Client: Which surface of the target, a bacterial transposase, does this antibody Fv cover?

Target: MLEPFIEQKSRQLIYYLSRFLRGRLPYRELHLFVWDTLEEWSHFRVRSWRPETLREQVFWHLLYQIEYWSEPELKQNLKVRRELRYCLRFLHGYGQIPSYCVGVRP

Starting design: VH: QVQLVQSGAEVKKPGASVKVSCKASGYDFEYYLIHWVRQAPGQGLEWMGWIYPLTGSTNYAQKVQGRVTMTADTSTSTAYMDLRSLRSDDTAVYYCARAKLLQYKLVWGQGTTVTVSS VL: DIVMTQTPLSLSVTPGQPASISCKSSQSLPPPVSEALFYWYLQKPGQPPQLLIYEASNRASGVPDRFSGSGSGTDFTLKISRVEAEDVGIYYCMQALNLPVTFGQGTKVEIK

Predicted complex (target, then binder):
């Protein structure tokens, strides 16, 4: 249950955030994705606990960052955008994880 | 400059209803939860529920489930809490508070005193 | 519901002396989430609550460095290194680990 959820939502996150960063997705749609993901996550029960994978840590980090920064900062702040892209590249299967791309399960 | 400004004090009789407003400014209203928390005289803080203005989704505390309706008007950046079938133990100061979806750093309104007496 | 238990419920402090407030939750969630969702608020007389400490140990903007938070799991502590007259009020811990959001009973801090 948990691994398929994280994998599915990671693929969706790559799609939504990449399109948002290229100016091809409205912020509202990105924020609804975050909301839907958190709502679905809220239905999980902790029946067996295991450590997060690196991919999962990057996944949660990116959700936290989308929530942390305002819409104008996500659209216009070059440093924020660059750091988001680096974490996305890792999630997509490229490069090394930057030390700042480490999130924890909410 | 996040600011939440609530409607004025209310005096009600048992069995009536009250609707408290909470007008938000200084942020993009629809993307943040609005929580409602009340405080009976001399008592602690009691969470009543939240509304997510973007979707209208709500979550109510069990104690008030069935008697409360929380709504939001995104065109006026205003949240509302309607509490029905008032009882004397509903006498309290009612606060709205803003939170992000993942971070519960609450920013509080000034409070609205609701007095329920016969 | 997660019950938050504060001790003491009342504290009378000589100005300039330290104070310590404990908050214990009735349930623990698996790490690492417990600290990220614990908060401390101060409600001064006649005012709404104001944020002091977020994520168990981080001071909110404008909060003097005499305030510090610590703890993990089920046990959290707020310390005031030197209590001042402006610190009078009721201190609340809060958890947002599970709904409903719950608060401790409050600790009233007074100057004697």
């Amino acid at each position: 249950m948990l691994e398929p959820f994280i994998e599915q939502k990671s693929r969706q996150l790559i799609y939504y955030l990449s399109r948002f960063l290229r100016g091809r997705l409205p912020y509202r749609e990105l924020h609804l994705f975050v909301w839907d993901t958190l709502e679905e996550w809220s239905h999980f029960r902790v029946r067996s606990w295991r450590p997060e994978t690196l991919r999962e840590q990057v996944f949660w980090h990116l959700l936290y960052q989308i929530e942390y920064w305002s819409e104008p900062e996500l659209k216009q702040n070059l440093k924020v955008r660059r750091e988001l892209r680096y974490c996305l590249r890792f999630l997509h299967g490229y490069g090394q994880i930057p030390s700042y791309c480490v999130g924890v399960r909410p | 400059q996040v600011q939440l400004v609530q409607s004025g004090a209310e005096v009600k009789k048992p069995g009536a209803s009250v609707k408290v407003s909470c007008k938000a400014s200084g942020y993009d209203f629809e993307y943040y939860l609005i929580h409602w928390v009340r405080q009976a005289p001399g008592q602690g803080l009691e969470w009543m529920g939240w509304i997510y203005p973007l979707t209208g989704s709500t979550n109510y505390a069990q104690k008030v489930q069935g008697r409360v309706t929380m709504t939001a008007d995104t065109s006026t950046s205003t949240a509302y809490m309607d509490l029905r079938s008032l009882r004397s133990d509903d006498t309290a100061v009612y606060y709205c508070a803003r939170a992000k979806l993942l971070q519960y750093k609450l920013v509080w309104g000034q409070g609205t005193t609701v007095t329920v007496s016969s | 519901d997660i019950v938050m238990t504060q001790t003491p419920l009342s504290l009378s402090v000589t100005p300039g002396q330290p104070a310590s407030i404990s908050c214990k939750s009735s349930q623990s969630l698996p790490p690492p989430v417990s600290e990220a969702l614990f908060y401390w608020y101060l409600q001064k007389p006649g005012q709404p609550p104001q944020l002091l400490i977020y994520e168990a140990s981080n001071r909110a903007s404008g909060v003097p460095d005499r305030f510090s938070g610590s703890g993990s799991g089920t046990d959290f502590t707020l310390k005031i290194s030197r209590v001042e007259a402006e610190d009078v009020g009721i201190y609340y811990c809060m958890q947002a680990l599970n709904l409903p959001v719950t608060f401790g009973q409050g600790t009233k801090v007074e100057i004697k």

Consultant: A mostly helical face, rich in aromatic side chains, along with neighbouring loops. Every structure and outcome here is computed, with no measurement behind it. H: and L: mark the binder's heavy and light chains, each numbered sequentially; target residues have no prefix.

Client: L:Val33, in CDR-L1, rests against Pro106. In which direction does glutamine in place of L:Val33 push predicted binding?

Consultant: Upward, so this variant becomes the working design. The glutamine lies against Arg105, and its longer, polar side chain probably suits this charged loop better than a short, greasy one.

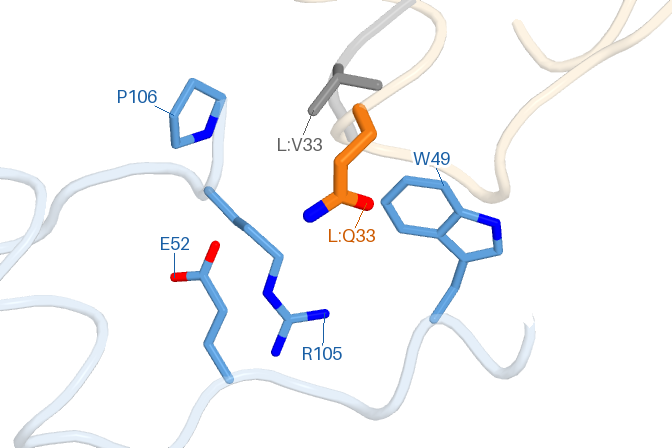
Glutamine (orange) in place of L:Val33 (gray), with target residues Trp49, Glu52, Arg105 and Pro106 in blue. These views use one predicted model apiece and draw its polar contacts as dashes; a bond that most other predictions lack is treated as absent in the text.

Client: H:Leu54, in CDR-H2, touches Leu32. Should isoleucine in its place go into affinity maturation?

Consultant: It is optional; predicted binding is about the same, and leucine stays. Isoleucine touches Arg28 and Leu32, while contacts elsewhere are both gained and lost. Either hydrophobic shape apparently serves.

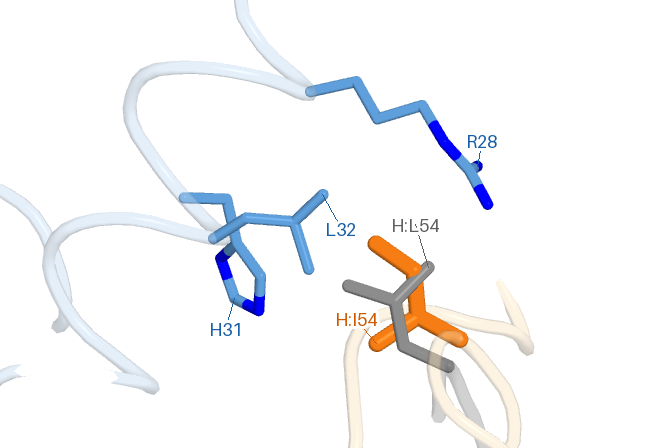
Isoleucine in place of H:Leu54, with Arg28, His31 and Leu32.

Client: H:Tyr52, in the same loop, hydrogen-bonds to His31 and lies against both it and Trp35. Say whether valine in its place raises predicted binding.

Consultant: It doesn't; it lowers predicted binding sharply, so tyrosine stays. This variant cannot be placed reliably on the target, leaving its contacts unknown. Valine has neither the ring nor the hydroxyl, which plausibly costs both the packing and the hydrogen bond.

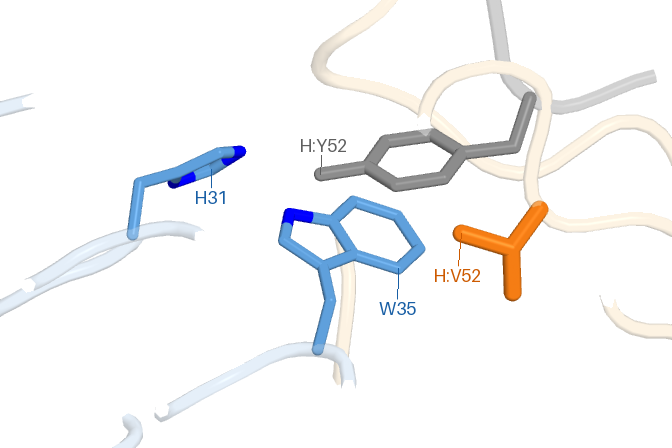
Valine in place of H:Tyr52, with His31 and Trp35.

Client: L:Leu37, in CDR-L1, has no consistent contact with the target. My colleague wonders whether a variant with glutamine in its place binds more poorly or more strongly than the working design. Your opinion?

Consultant: It is predicted to bind more strongly, and the substitution is carried forward. Glutamine makes no consistent contact in this variant either, so the contacts leave the gain unexplained.

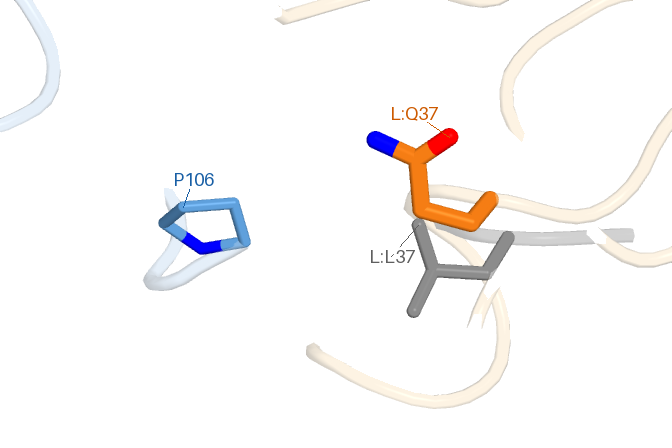
Glutamine in place of L:Leu37, with Pro106.

Client: L:Pro32, also in CDR-L1, sits against Val104. Which way does glutamate in its place move predicted binding?

Consultant: Downward, so proline remains. Glutamate finds no lasting partner on the target. Proline probably offers both a nonpolar surface for Val104 and a restraint on the loop, and a flexible, charged residue replaces neither.

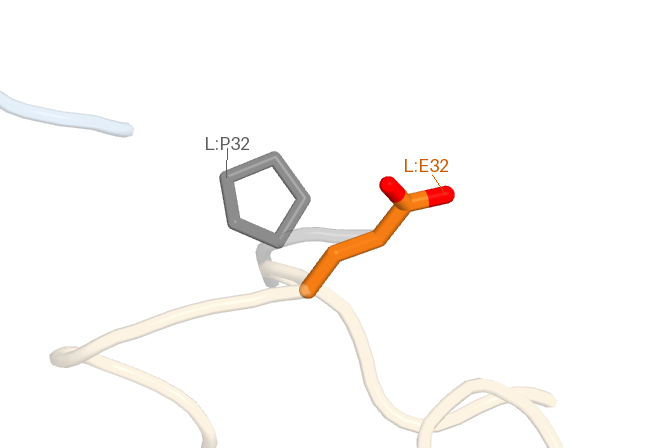
Glutamate in place of L:Pro32, with the previous binder overlaid on the new pose.

Client: L:Pro100, in CDR-L3, makes no regular contact with the target. Does leucine in its place belong in the maturation round?

Consultant: Yes; it is predicted to boost binding and joins the working design. Leucine makes no regular contact itself. Elsewhere, H:Tyr32 now meets Glu67, H:Leu33 meets Trp35, and L:Gln33 hydrogen-bonds to the Pro106 backbone, while H:Ser57 leaves Trp35. The effect looks indirect, perhaps through a change in how the loops settle.

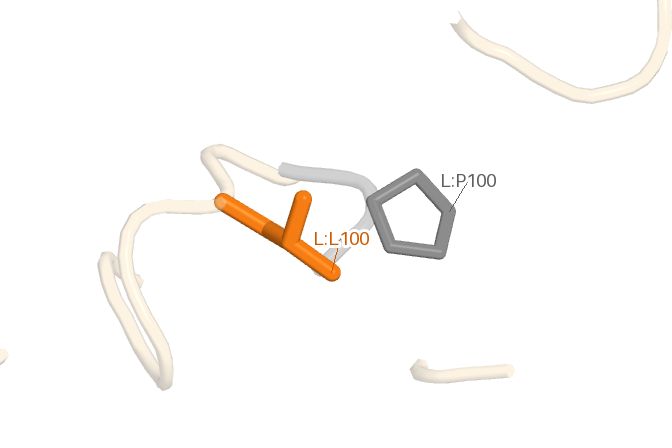
Leucine in place of L:Pro100, with the previous binder overlaid on the new pose.

Client: So H:Leu33, in CDR-H1, now touches Trp35. Say whether phenylalanine in its place raises predicted binding.

Consultant: It doesn't; predicted binding is flat, and leucine is kept. Phenylalanine also touches Trp35, while H:Tyr32 loses its packing against Glu67 and L:Gln33 its packing against Pro106. An aromatic ring seems to offer no net advantage here.

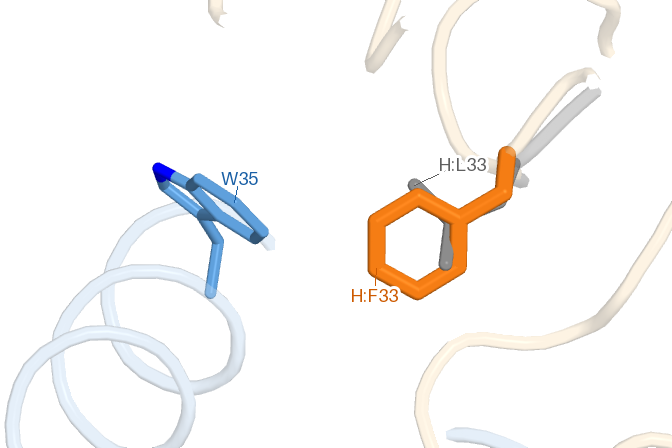
Phenylalanine in place of H:Leu33, with Trp35.

Client: H:Leu102, in CDR-H3, nestles among Leu38, Leu63, Tyr64, Glu67 and Pro106. My colleague asks how phenylalanine in its place compares with the working design.

Consultant: Modelled binding is comparable, so leucine stays. The ring keeps those neighbours and reaches Val34 too, suggesting a largely hydrophobic pocket with room to spare. Changes elsewhere may offset one another: H:Asp28 is no longer near the like-charged Glu71, but H:Lys100 loses its hydrogen bond to the Tyr68 backbone and L:Gln33 its packing against Pro106.

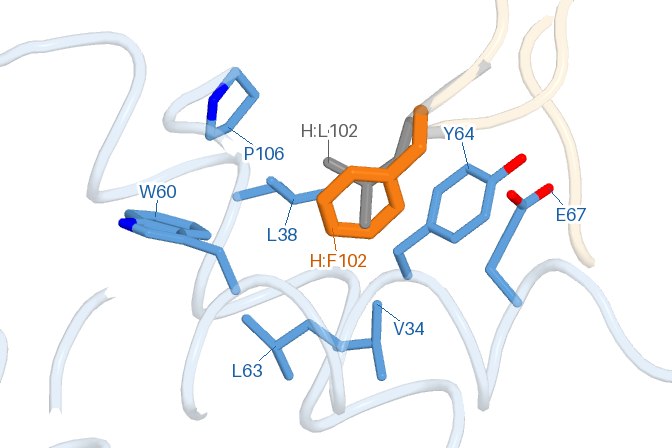
Phenylalanine in place of H:Leu102, with Val34, Leu38, Leu63, Tyr64, Glu67 and Pro106.

Client: Next along, H:Gln103 only grazes Tyr64 and Tyr68. In which direction does arginine in its place push predicted binding?

Consultant: Nowhere; it stays about level, and glutamine is retained. Arginine lies against both tyrosines and hydrogen-bonds to the Tyr64 backbone. The cost of immobilising a long, charged side chain and stripping away its water may cancel that benefit.

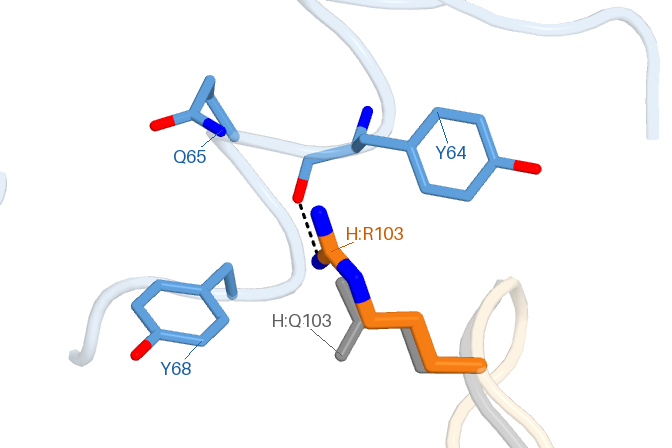
Arginine in place of H:Gln103, with Tyr64, Gln65 and Tyr68.

Client: L:Ser28, in CDR-L1, has no stable partner on the target. Should aspartate in its place go into maturation?

Consultant: It is optional; binding seems unaffected in the prediction, and serine stays. Aspartate finds no partner either, so its charge probably has little to act on.

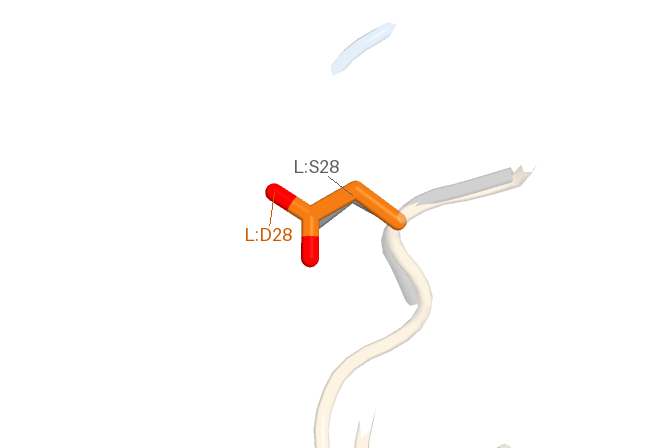
Aspartate in place of L:Ser28.

Client: L:Ala36, further along that loop, touches Val104. Does proline in its place raise predicted binding?

Consultant: It doesn't; it lowers it, so alanine is kept. Proline fails to hold the Val104 contact. L:Pro30 also parts from Trp49, L:Pro32 from Val104 and L:Gln33 from Arg105. Proline restricts the backbone and removes its amide hydrogen, which likely reshapes much of CDR-L1.

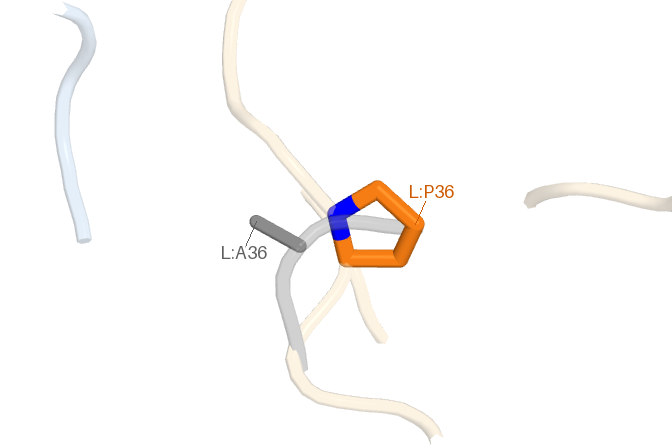
Proline in place of L:Ala36, with the previous binder overlaid on the new pose.

Client: Return to H:Leu102, among Leu38, Leu63, Tyr64, Glu67 and Pro106. My colleague wonders whether isoleucine in its place makes a poorer binder or a stronger one.

Consultant: Neither; predicted binding is comparable, and leucine again stays. Isoleucine keeps Leu38, Leu63 and Tyr64 but misses Glu67 and Pro106. H:Gln103 gains a hydrogen bond to Tyr64, and L:Gln33 loses its packing against Pro106. Leucine, phenylalanine and isoleucine all reach the same hydrophobic core, which may matter more than exact shape.

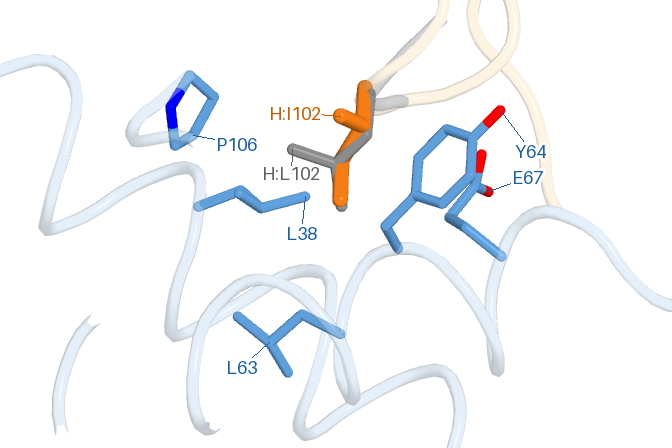
Isoleucine in place of H:Leu102, with Leu38, Leu63, Tyr64, Glu67 and Pro106.

Client: Back at H:Leu33, against Trp35, which way does tryptophan in its place push predicted binding?

Consultant: Downward, so leucine remains. The tryptophan still meets Trp35, but packing is lost between H:Tyr32 and Glu67, L:Gln33 and Pro106, and L:Pro30 and Trp49. Phenylalanine shares all but the last of those losses without a clear penalty, so the bulkier indole may disturb the binder's seating further.

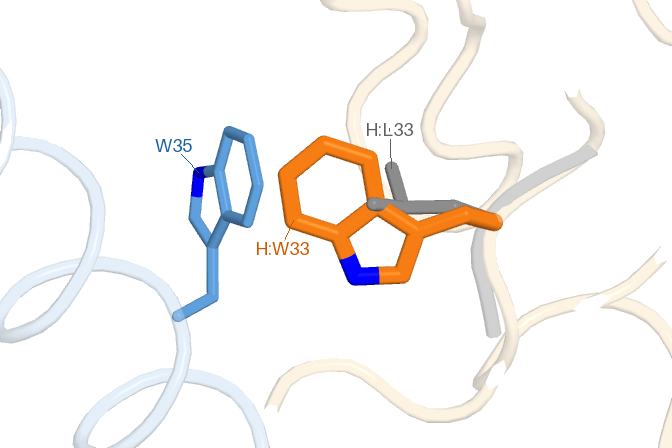
Tryptophan in place of H:Leu33, with Trp35.

Client: H:Thr55, in CDR-H2, just brushes Leu32 and Trp35. Is isoleucine in its place one for the maturation round?

Consultant: It is optional; computed binding hardly moves, and threonine stays. Isoleucine settles against Trp35, but other binder residues already cover that ring, so there may be little left to gain.

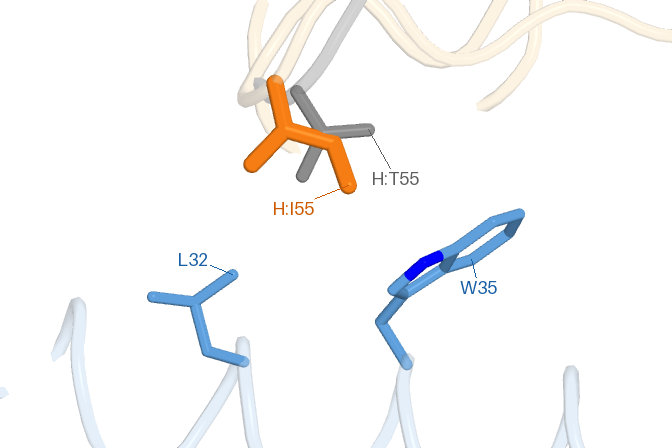
Isoleucine in place of H:Thr55, with Leu32 and Trp35.

Client: L:Asn98, in CDR-L3, lies against Ser42. Say whether aspartate in its place raises predicted binding.

Consultant: It doesn't; predicted binding is flat, and asparagine is retained. Aspartate keeps Ser42 and forms a salt bridge with Arg47, which also gains contacts with L:Gln27 and L:Leu97. Pairing these charges may only repay the water they give up.

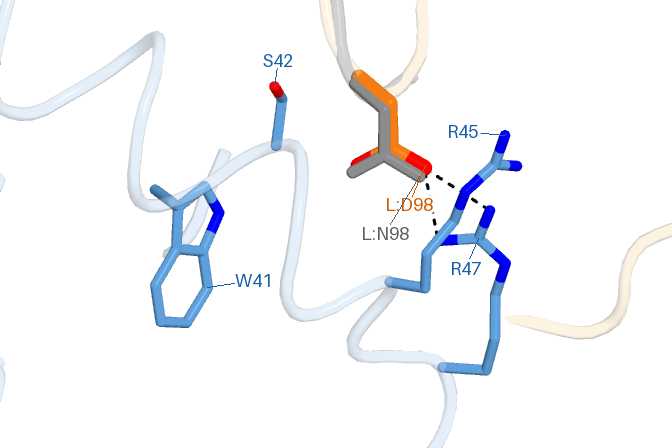
Aspartate in place of L:Asn98, with Trp41, Ser42, Arg45 and Arg47.

Client: Which design ranks highest overall?

Consultant: The one with glutamine in place of L:Val33, glutamine in place of L:Leu37 and leucine in place of L:Pro100. It is predicted to bind far better than the start, with a confidently modelled interface in which L:Gln37 touches Pro106.

Final design: VH: QVQLVQSGAEVKKPGASVKVSCKASGYDFEYYLIHWVRQAPGQGLEWMGWIYPLTGSTNYAQKVQGRVTMTADTSTSTAYMDLRSLRSDDTAVYYCARAKLLQYKLVWGQGTTVTVSS VL: DIVMTQTPLSLSVTPGQPASISCKSSQSLPPPQSEAQFYWYLQKPGQPPQLLIYEASNRASGVPDRFSGSGSGTDFTLKISRVEAEDVGIYYCMQALNLLVTFGQGTKVEIK

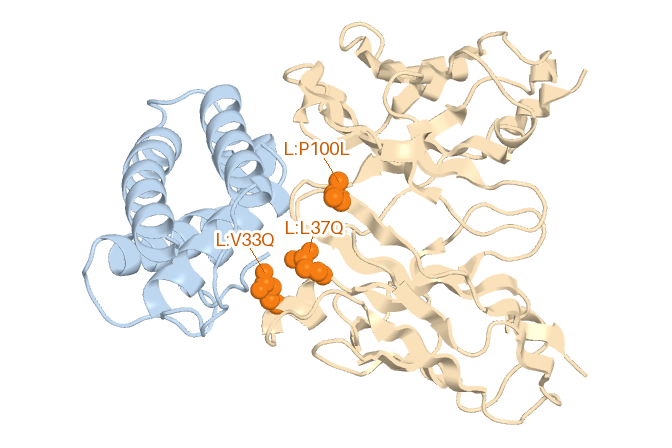
The whole final complex, with the target pale blue, the binder pale orange and the side chains that differ from the start as orange spheres.

Client: What does this target want from a binder?

Consultant: On the helices, the predictions favor aromatic and hydrophobic packing supported by hydrogen bonds. That means tyrosine at H:52 against His31 and Trp35, and a sizeable hydrophobic residue at H:102 among Leu38, Leu63 and Tyr64. Leucine or isoleucine serves at H:54, and leucine or phenylalanine at H:33. H:Tyr31, H:Trp50, H:Leu101 and the salt bridge from H:Glu30 to Arg28 also belong to the modelled interface, though no variant tests them.

On the light chain, which meets the loop from Val104 to Pro106, they favor polar glutamines at L:33 and L:37, proline at L:32 and a small alanine at L:36, with leucine at L:100 apparently helping indirectly.

They argue against valine at H:52, tryptophan at H:33, glutamate at L:32 and proline at L:36. Extra contacts from H:55, H:103 or L:98 leave predicted binding about the same, so a new contact alone is no reason to keep a substitution.